Single edits to a minibinder against the NAC domain of Arabidopsis NAC domain-containing protein 30

The target was the NAC domain of NAC domain-containing protein 30 from Arabidopsis thaliana.

Target sequence: MPPGFRFHPTEEELVGYYLDRKINSMKSALDVIVEIDLYKMEPWDIQARCKLGYEEQNEWYFFSHKDRKYPTGTRTNRATAAGFWKATGRDKAVLSKNSVIGMRKTLVYYKGRAPNGRKSDWIMHEYRLQNSELAPVQEEGWVVCRAFRK

Starting binder sequence: MKNIEDMTVEERKEEIKRLFEEYQKLLKELGIPIYVYLGENKLVLFKPTEDGNYEIIYEVEDDDEKTLKYLRNVVTVLQHKIEFYEEKGKQ

Predicted starting complex, target first:
């Protein structure tokens, strides 16, 4: 809210408005949340790319498209040049009016190569559209992400 | 949208004026009890006090690029919130 600008949508808004409009190719979502190829960027590159210009930005939002060939969130780590993102914990539901509208995955960034990477303080929440807590993981499609440091 | 760095001063001033008016409208529509004032390039947010004066609660630096960036960001996000609430209310 005003007075100082801070972009901090709720999970319901992030999934129910921003991701939904991105998947349906609607215009209004494009200017605040940029697209990133997560496999080609380190967390500090994401930070630079997703600056909104307000002071003390500590959360960075972006869209990423998952490729069919290398789906995310499985046993395979999401490697970057300097390290990798590793899924942690169980996926959690995002609710709107007591209905599931999406699922949130949590990932932690490790520097170096698996299995000897050093845990960093970078965390990413990855959100997908989903109308129920189904087990199947979609292999392709848009997700919206929130990256931050603990 | 055109990059702020690529705009002329006059283009920035025109866009600031347009967004300022939109910001006033959105604050009223959302019931946010904050008033805004625009000098040449300085945006000031304030609330009336009980003694008939006002309290300044936020100021954007007197800089057309910073004021334009603030207005673009806040207006866009408030418009998204209204759209989301309208869609949710239809359910």

All structures and outcomes described here were predicted computationally, and none has been tested by experiment.

The first candidate carried E83F, in the binder's second helix, and ranked lower than the starting design, which served as the baseline. E83 had packed against target Y17, hydrogen-bonded to it and formed a salt bridge with target R21. Phenylalanine can make neither polar interaction, which may explain why no reliable binding pose emerged.

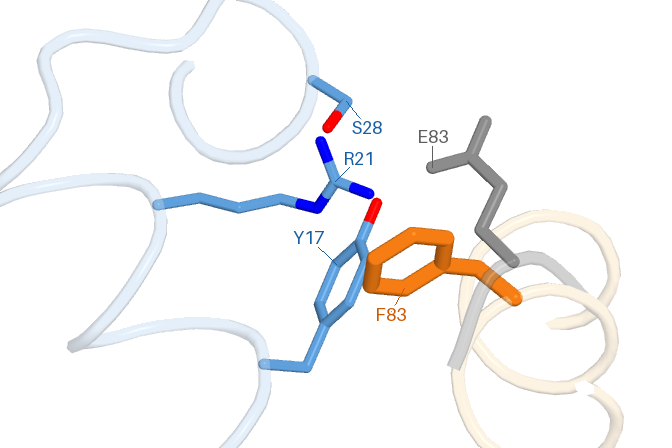
E83F laid onto the baseline pose near target Y17, R21 and S28, with the old side chain in gray, the new one in orange and target residues in blue. Dashes in these pictures mark polar contacts in a single prediction; some don't hold up in repeat predictions, and the text doesn't count them.

E87K, one turn further along that helix, left the ranking essentially unchanged. The salt bridge to target R21 gave way to a glancing contact with target D20. Elsewhere, binder M1 and T76 came to rest against target L30, and binder Y85 hydrogen-bonded to target E13. Either the salt bridge mattered little or these contacts offset its loss. The edit was not kept.

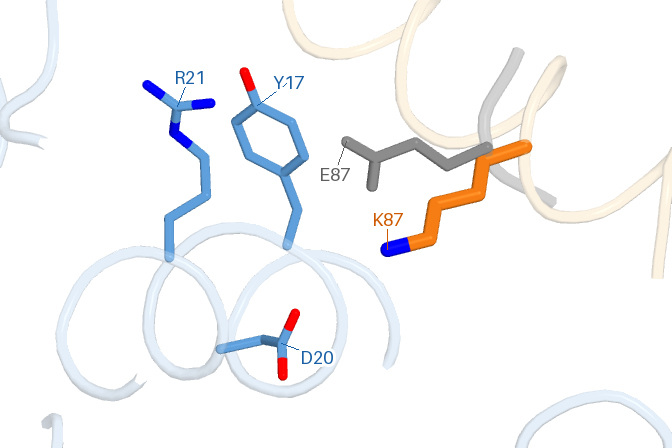
E87K with target Y17, D20 and R21.

For H80L, also in the second helix, the predicted effect was negative. H80 had lain against target Y17 and Y18 and hydrogen-bonded to Y18. Leucine offers a nonpolar surface without a hydrogen-bonding group, and the complex could no longer be modelled with confidence.

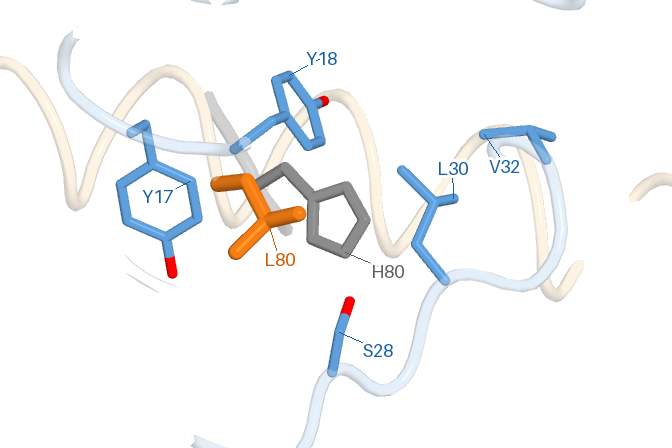
H80L with target Y17, Y18, S28, L30 and V32.

E83D was expected to reduce affinity. Aspartate retains the charge of glutamate but is one methylene shorter, and its placement on the target was uncertain. Charge alone was apparently insufficient, perhaps because the carboxylate had to reach target Y17 and R21.

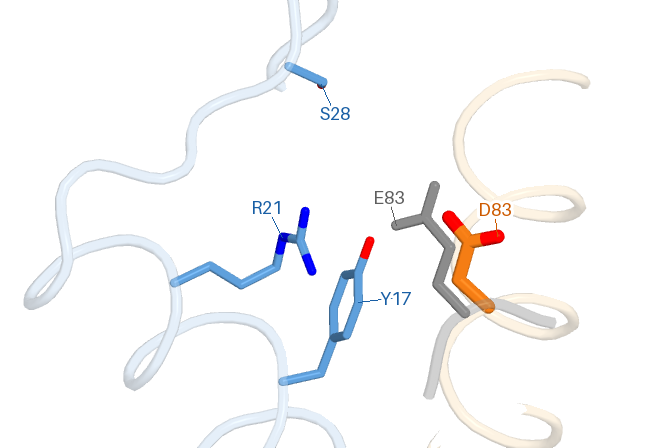
E83D with target Y17, R21 and S28.

The H80W candidate ranked below the baseline. Tryptophan has a ring NH, as histidine does, but is much bulkier, and no dependable pose was found. The larger ring may have been unable to reproduce the fit against target Y17 and Y18.

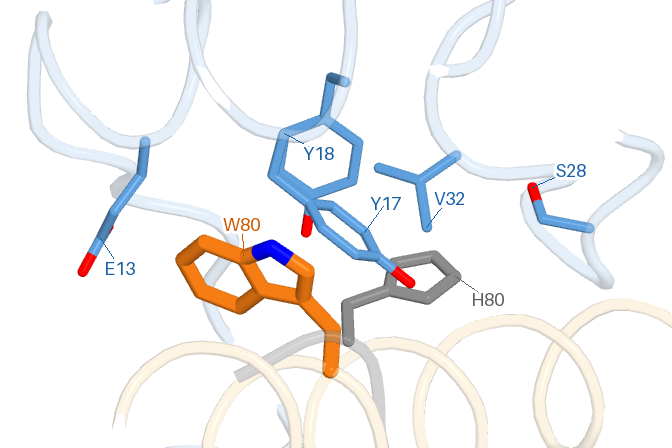
H80W with target E13, Y17, Y18, S28 and V32.

F84N, in the second helix, had a negative predicted effect. The phenyl ring had covered target E12, E13, G16 and Y17, on a helix where the glycine leaves room for a flat side chain to lie close. Small, polar asparagine probably could not cover this patch, and the binding mode became uncertain.

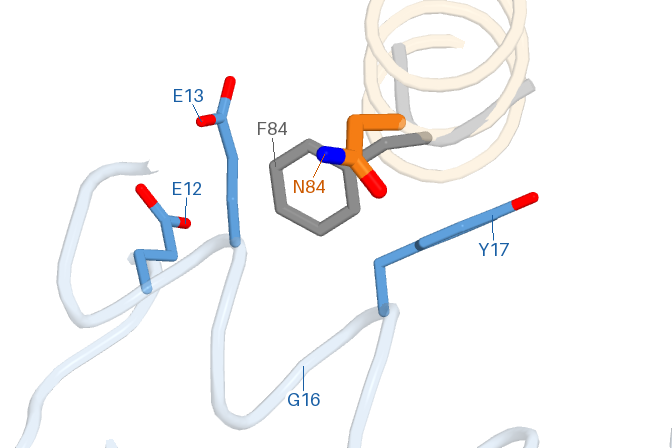
F84N laid onto the baseline pose near target E12, E13, G16 and Y17.

With F84I, the design ranked lower. Isoleucine preserved hydrophobicity, yet it too gave no convincing pose. This suggested that the surface around target G16 needed the breadth and flatness of the ring as well as its nonpolar character.

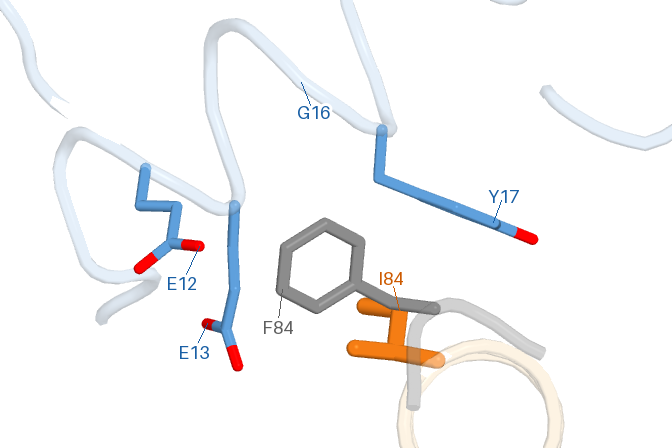
F84I with target E12, E13, G16 and Y17.

E83Y was predicted to reduce affinity. The tyrosine hydroxyl can form hydrogen bonds, but it is uncharged and sits on a rigid ring. It was presumably a poor substitute for the carboxylate beside target Y17 and R21, although the modelled complex was too uncertain to show this.

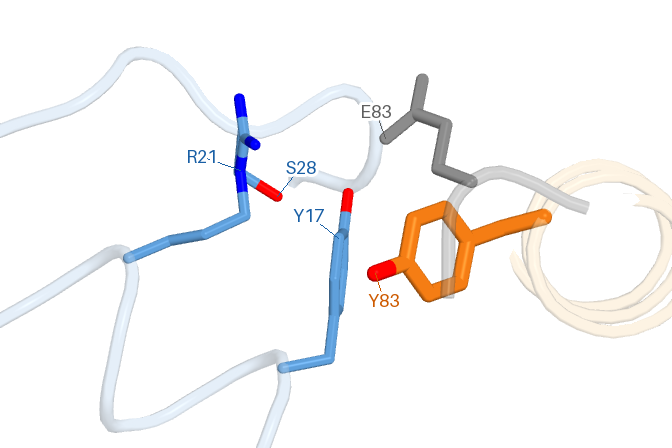
E83Y with target Y17, R21 and S28.

The predicted effect of H80Y was negative. Tyrosine is aromatic and polar, but its hydroxyl lies well beyond the position of the histidine nitrogens. The hydrogen bond to target Y18 may therefore have been geometrically out of reach, and no trustworthy pose was obtained.

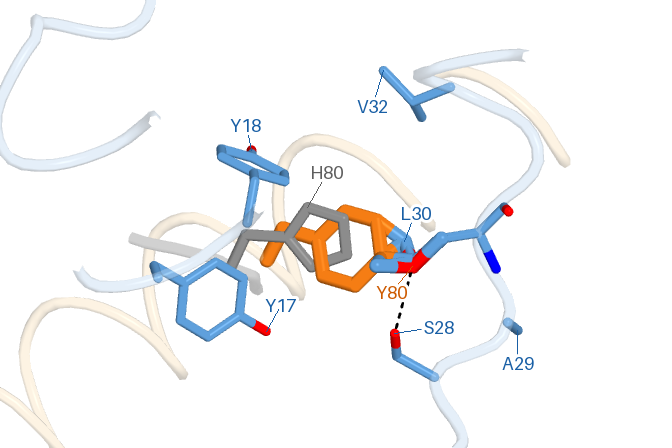
H80Y with target Y17, Y18, S28, A29, L30 and V32.

V36K, in the binder's first strand, ranked lower. V36 had made no consistent contact with the target, so the contacts did not explain why the pose became unreliable. Replacing a strand-favoring valine with a charged residue may have disturbed the binder's own fold.

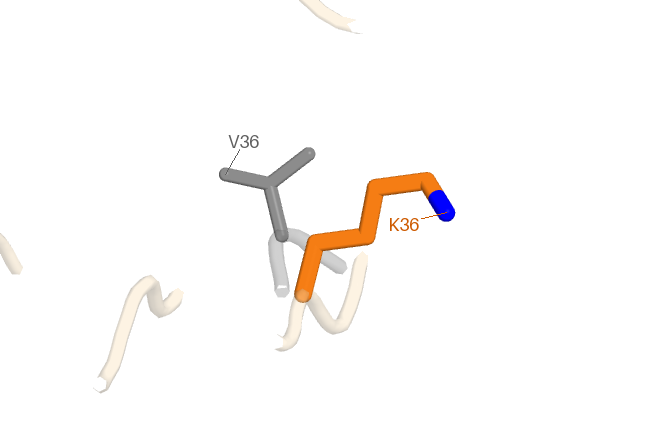
V36K laid onto the baseline pose, with no target residue close enough to be drawn.

H80F was expected to weaken binding. Phenylalanine keeps a flat ring but cannot hydrogen-bond to target Y18, and the binder again lacked a well-defined placement. Taken together, the edits at this position suggested a need for both the compact size and the polar nitrogens of histidine.

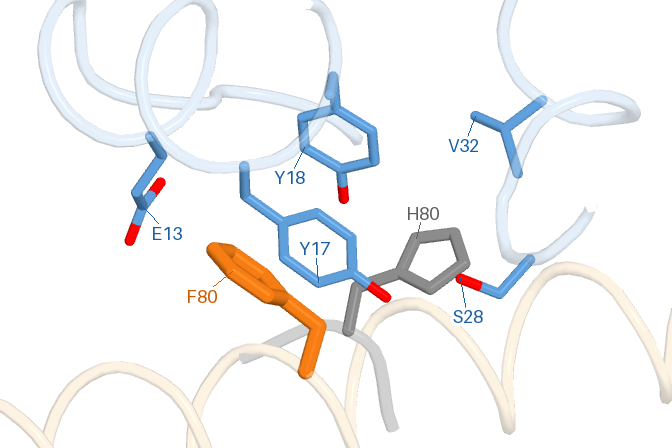
H80F with target E13, Y17, Y18, S28 and V32.

The candidate bearing I57Y, in the third strand, fell below the baseline. I57 had only grazed target P3. Tyrosine can stack on proline, but no credible complex resulted here, and so slight an original contact did little to explain the outcome.

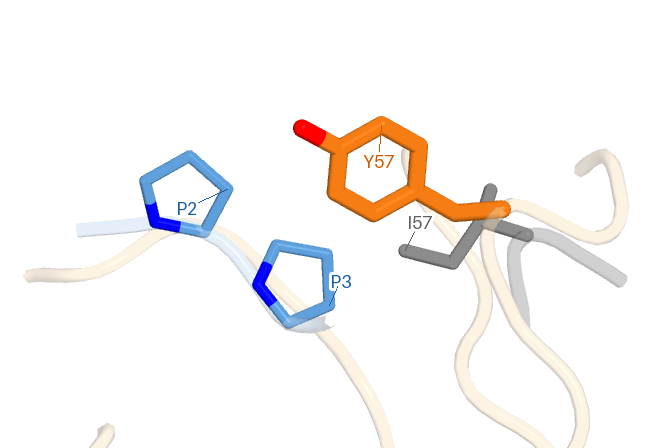
I57Y with target P2 and P3.

E83L had a negative predicted effect. Leucine might preserve some packing against target Y17, but it offers no polar partner to Y17 or R21, and the pose was unresolved. With aromatic, aliphatic and shorter acidic replacements all ranking lower, the position appeared to need both the length and the carboxylate of glutamate.

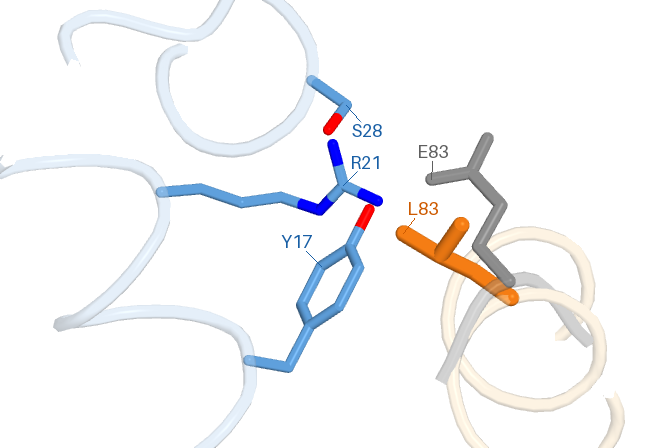
E83L laid onto the baseline pose near target Y17, R21 and S28.

E40D, in a binder loop, made no appreciable difference to the ranking. Neither residue contacted the target consistently, so a neutral result was reasonable for such a conservative edit. A hydrogen bond appeared between binder Y85 and target E13 without evident benefit, and the starting design remained the baseline.

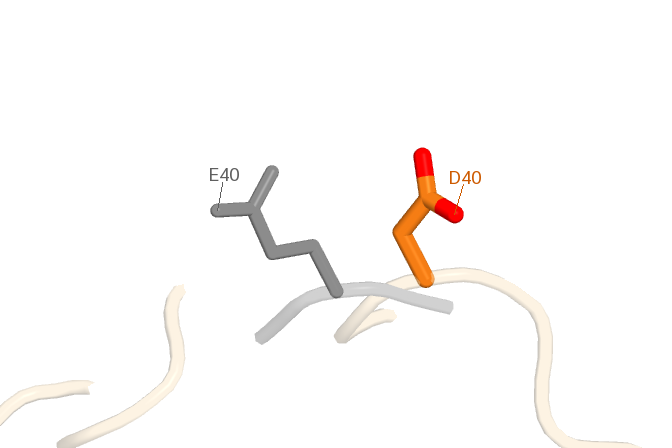
E40D, with no target residue close enough to be drawn.

N73L, in the second helix, ranked far higher. Asparagine had packed against target F5, whereas leucine packed against target V32, L52 and Y54, and the pose shifted. Binder I34 and L45 now met target F5, and binder Y23 hydrogen-bonded to the backbone of target G4. In exchange, binder L45 lost its contact with target P3, and binder Y58 lost those with P3 and G4. Burying a hydrocarbon side chain in this largely nonpolar patch is probably more favorable than burying an amide, and the rearranged contacts around F5 may have added to the gain. This candidate became the baseline.

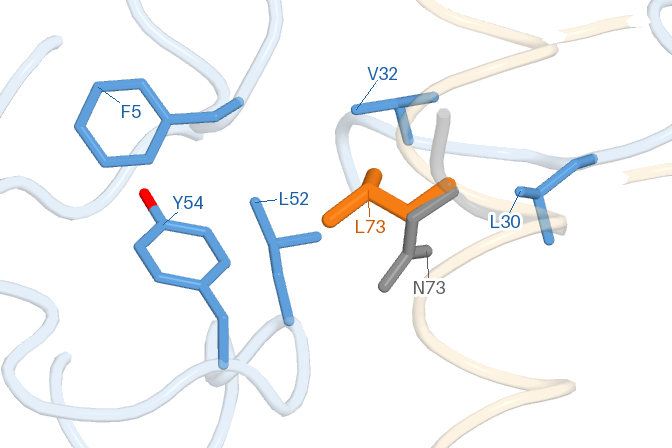
N73L with target F5, L30, V32, L52 and Y54.

E87M, made on the N73L baseline, was expected to enhance affinity. Glutamate had formed a salt bridge with target R21, while methionine packed against target Y17. Its flexible, sulfur-containing side chain suits an aromatic neighbor, and that packing may have been worth more than an exposed ion pair. This agreed with the earlier tolerance of lysine, which had also given up the salt bridge but had not gained the Y17 contact. The edit was carried forward alongside N73L.

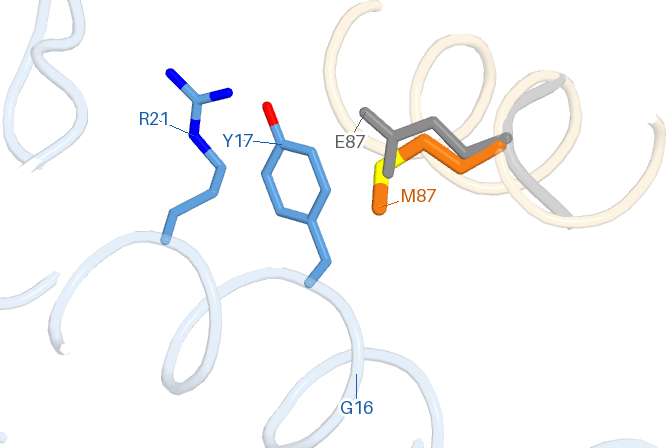
E87M with target G16, Y17 and R21.

When F84N was made on the baseline containing N73L and E87M, its predicted effect was strongly negative. The ring that covered target E12, E13, G16 and Y17 was removed, and once more no reliable pose was found. The gains at other positions evidently could not compensate for it, and F84 was retained.

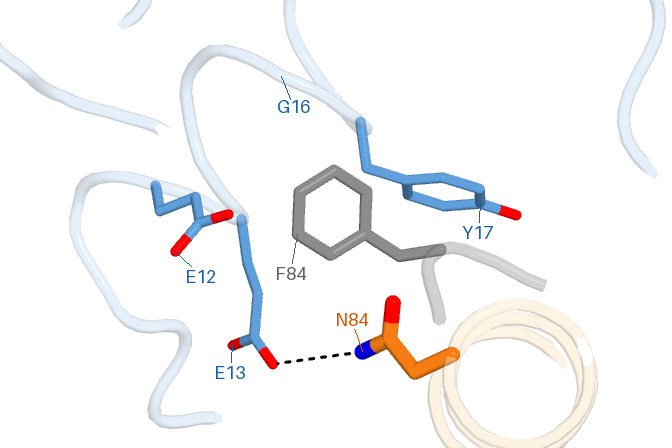
F84N with target E12, E13, G16 and Y17.

The best design overall thus combined N73L and E87M. It ranked far higher than the starting design, and its interface was predicted with confidence.

Final binder sequence: MKNIEDMTVEERKEEIKRLFEEYQKLLKELGIPIYVYLGENKLVLFKPTEDGNYEIIYEVEDDDEKTLKYLRLVVTVLQHKIEFYEMKGKQ

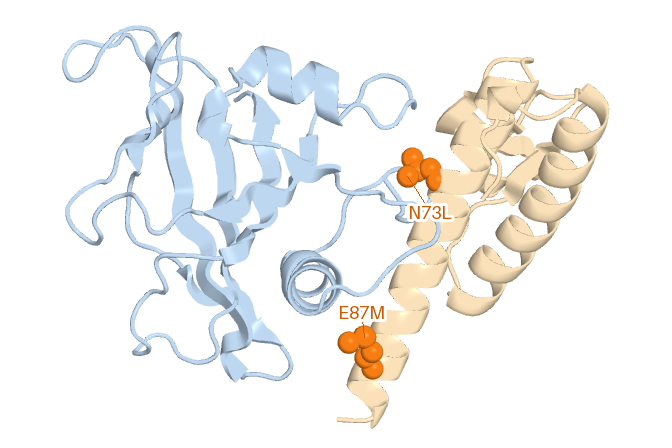
The whole final complex, with the target in pale blue, the binder in pale orange and the side chains that differ from the start as orange spheres.

For this target, the predictions favored an interface carried mainly by the binder's second helix. They favored a hydrophobic residue such as leucine at binder position 73, facing target V32, L52 and Y54, and methionine at 87, against target Y17. Between these, they favored histidine at 80 to hydrogen-bond to target Y18, glutamate at 83 to hydrogen-bond to target Y17, and phenylalanine at 84 to lie over target G16 and its neighbors. Ion pairing with target R21 appeared less important, since the final design had none.

The final model also placed binder I34, L45, Y58, Y70 and V74 around target F5, and paired binder K81 and K88 with target E13 and E12, respectively, although no edit tested these positions. The predictions argued against enlarging H80 or making it nonpolar, shortening or neutralizing E83, and removing the ring of F84. They also disfavored lysine at binder position 36 and tyrosine at 57, where little or no contact with the target did not mean that the residue could be changed freely.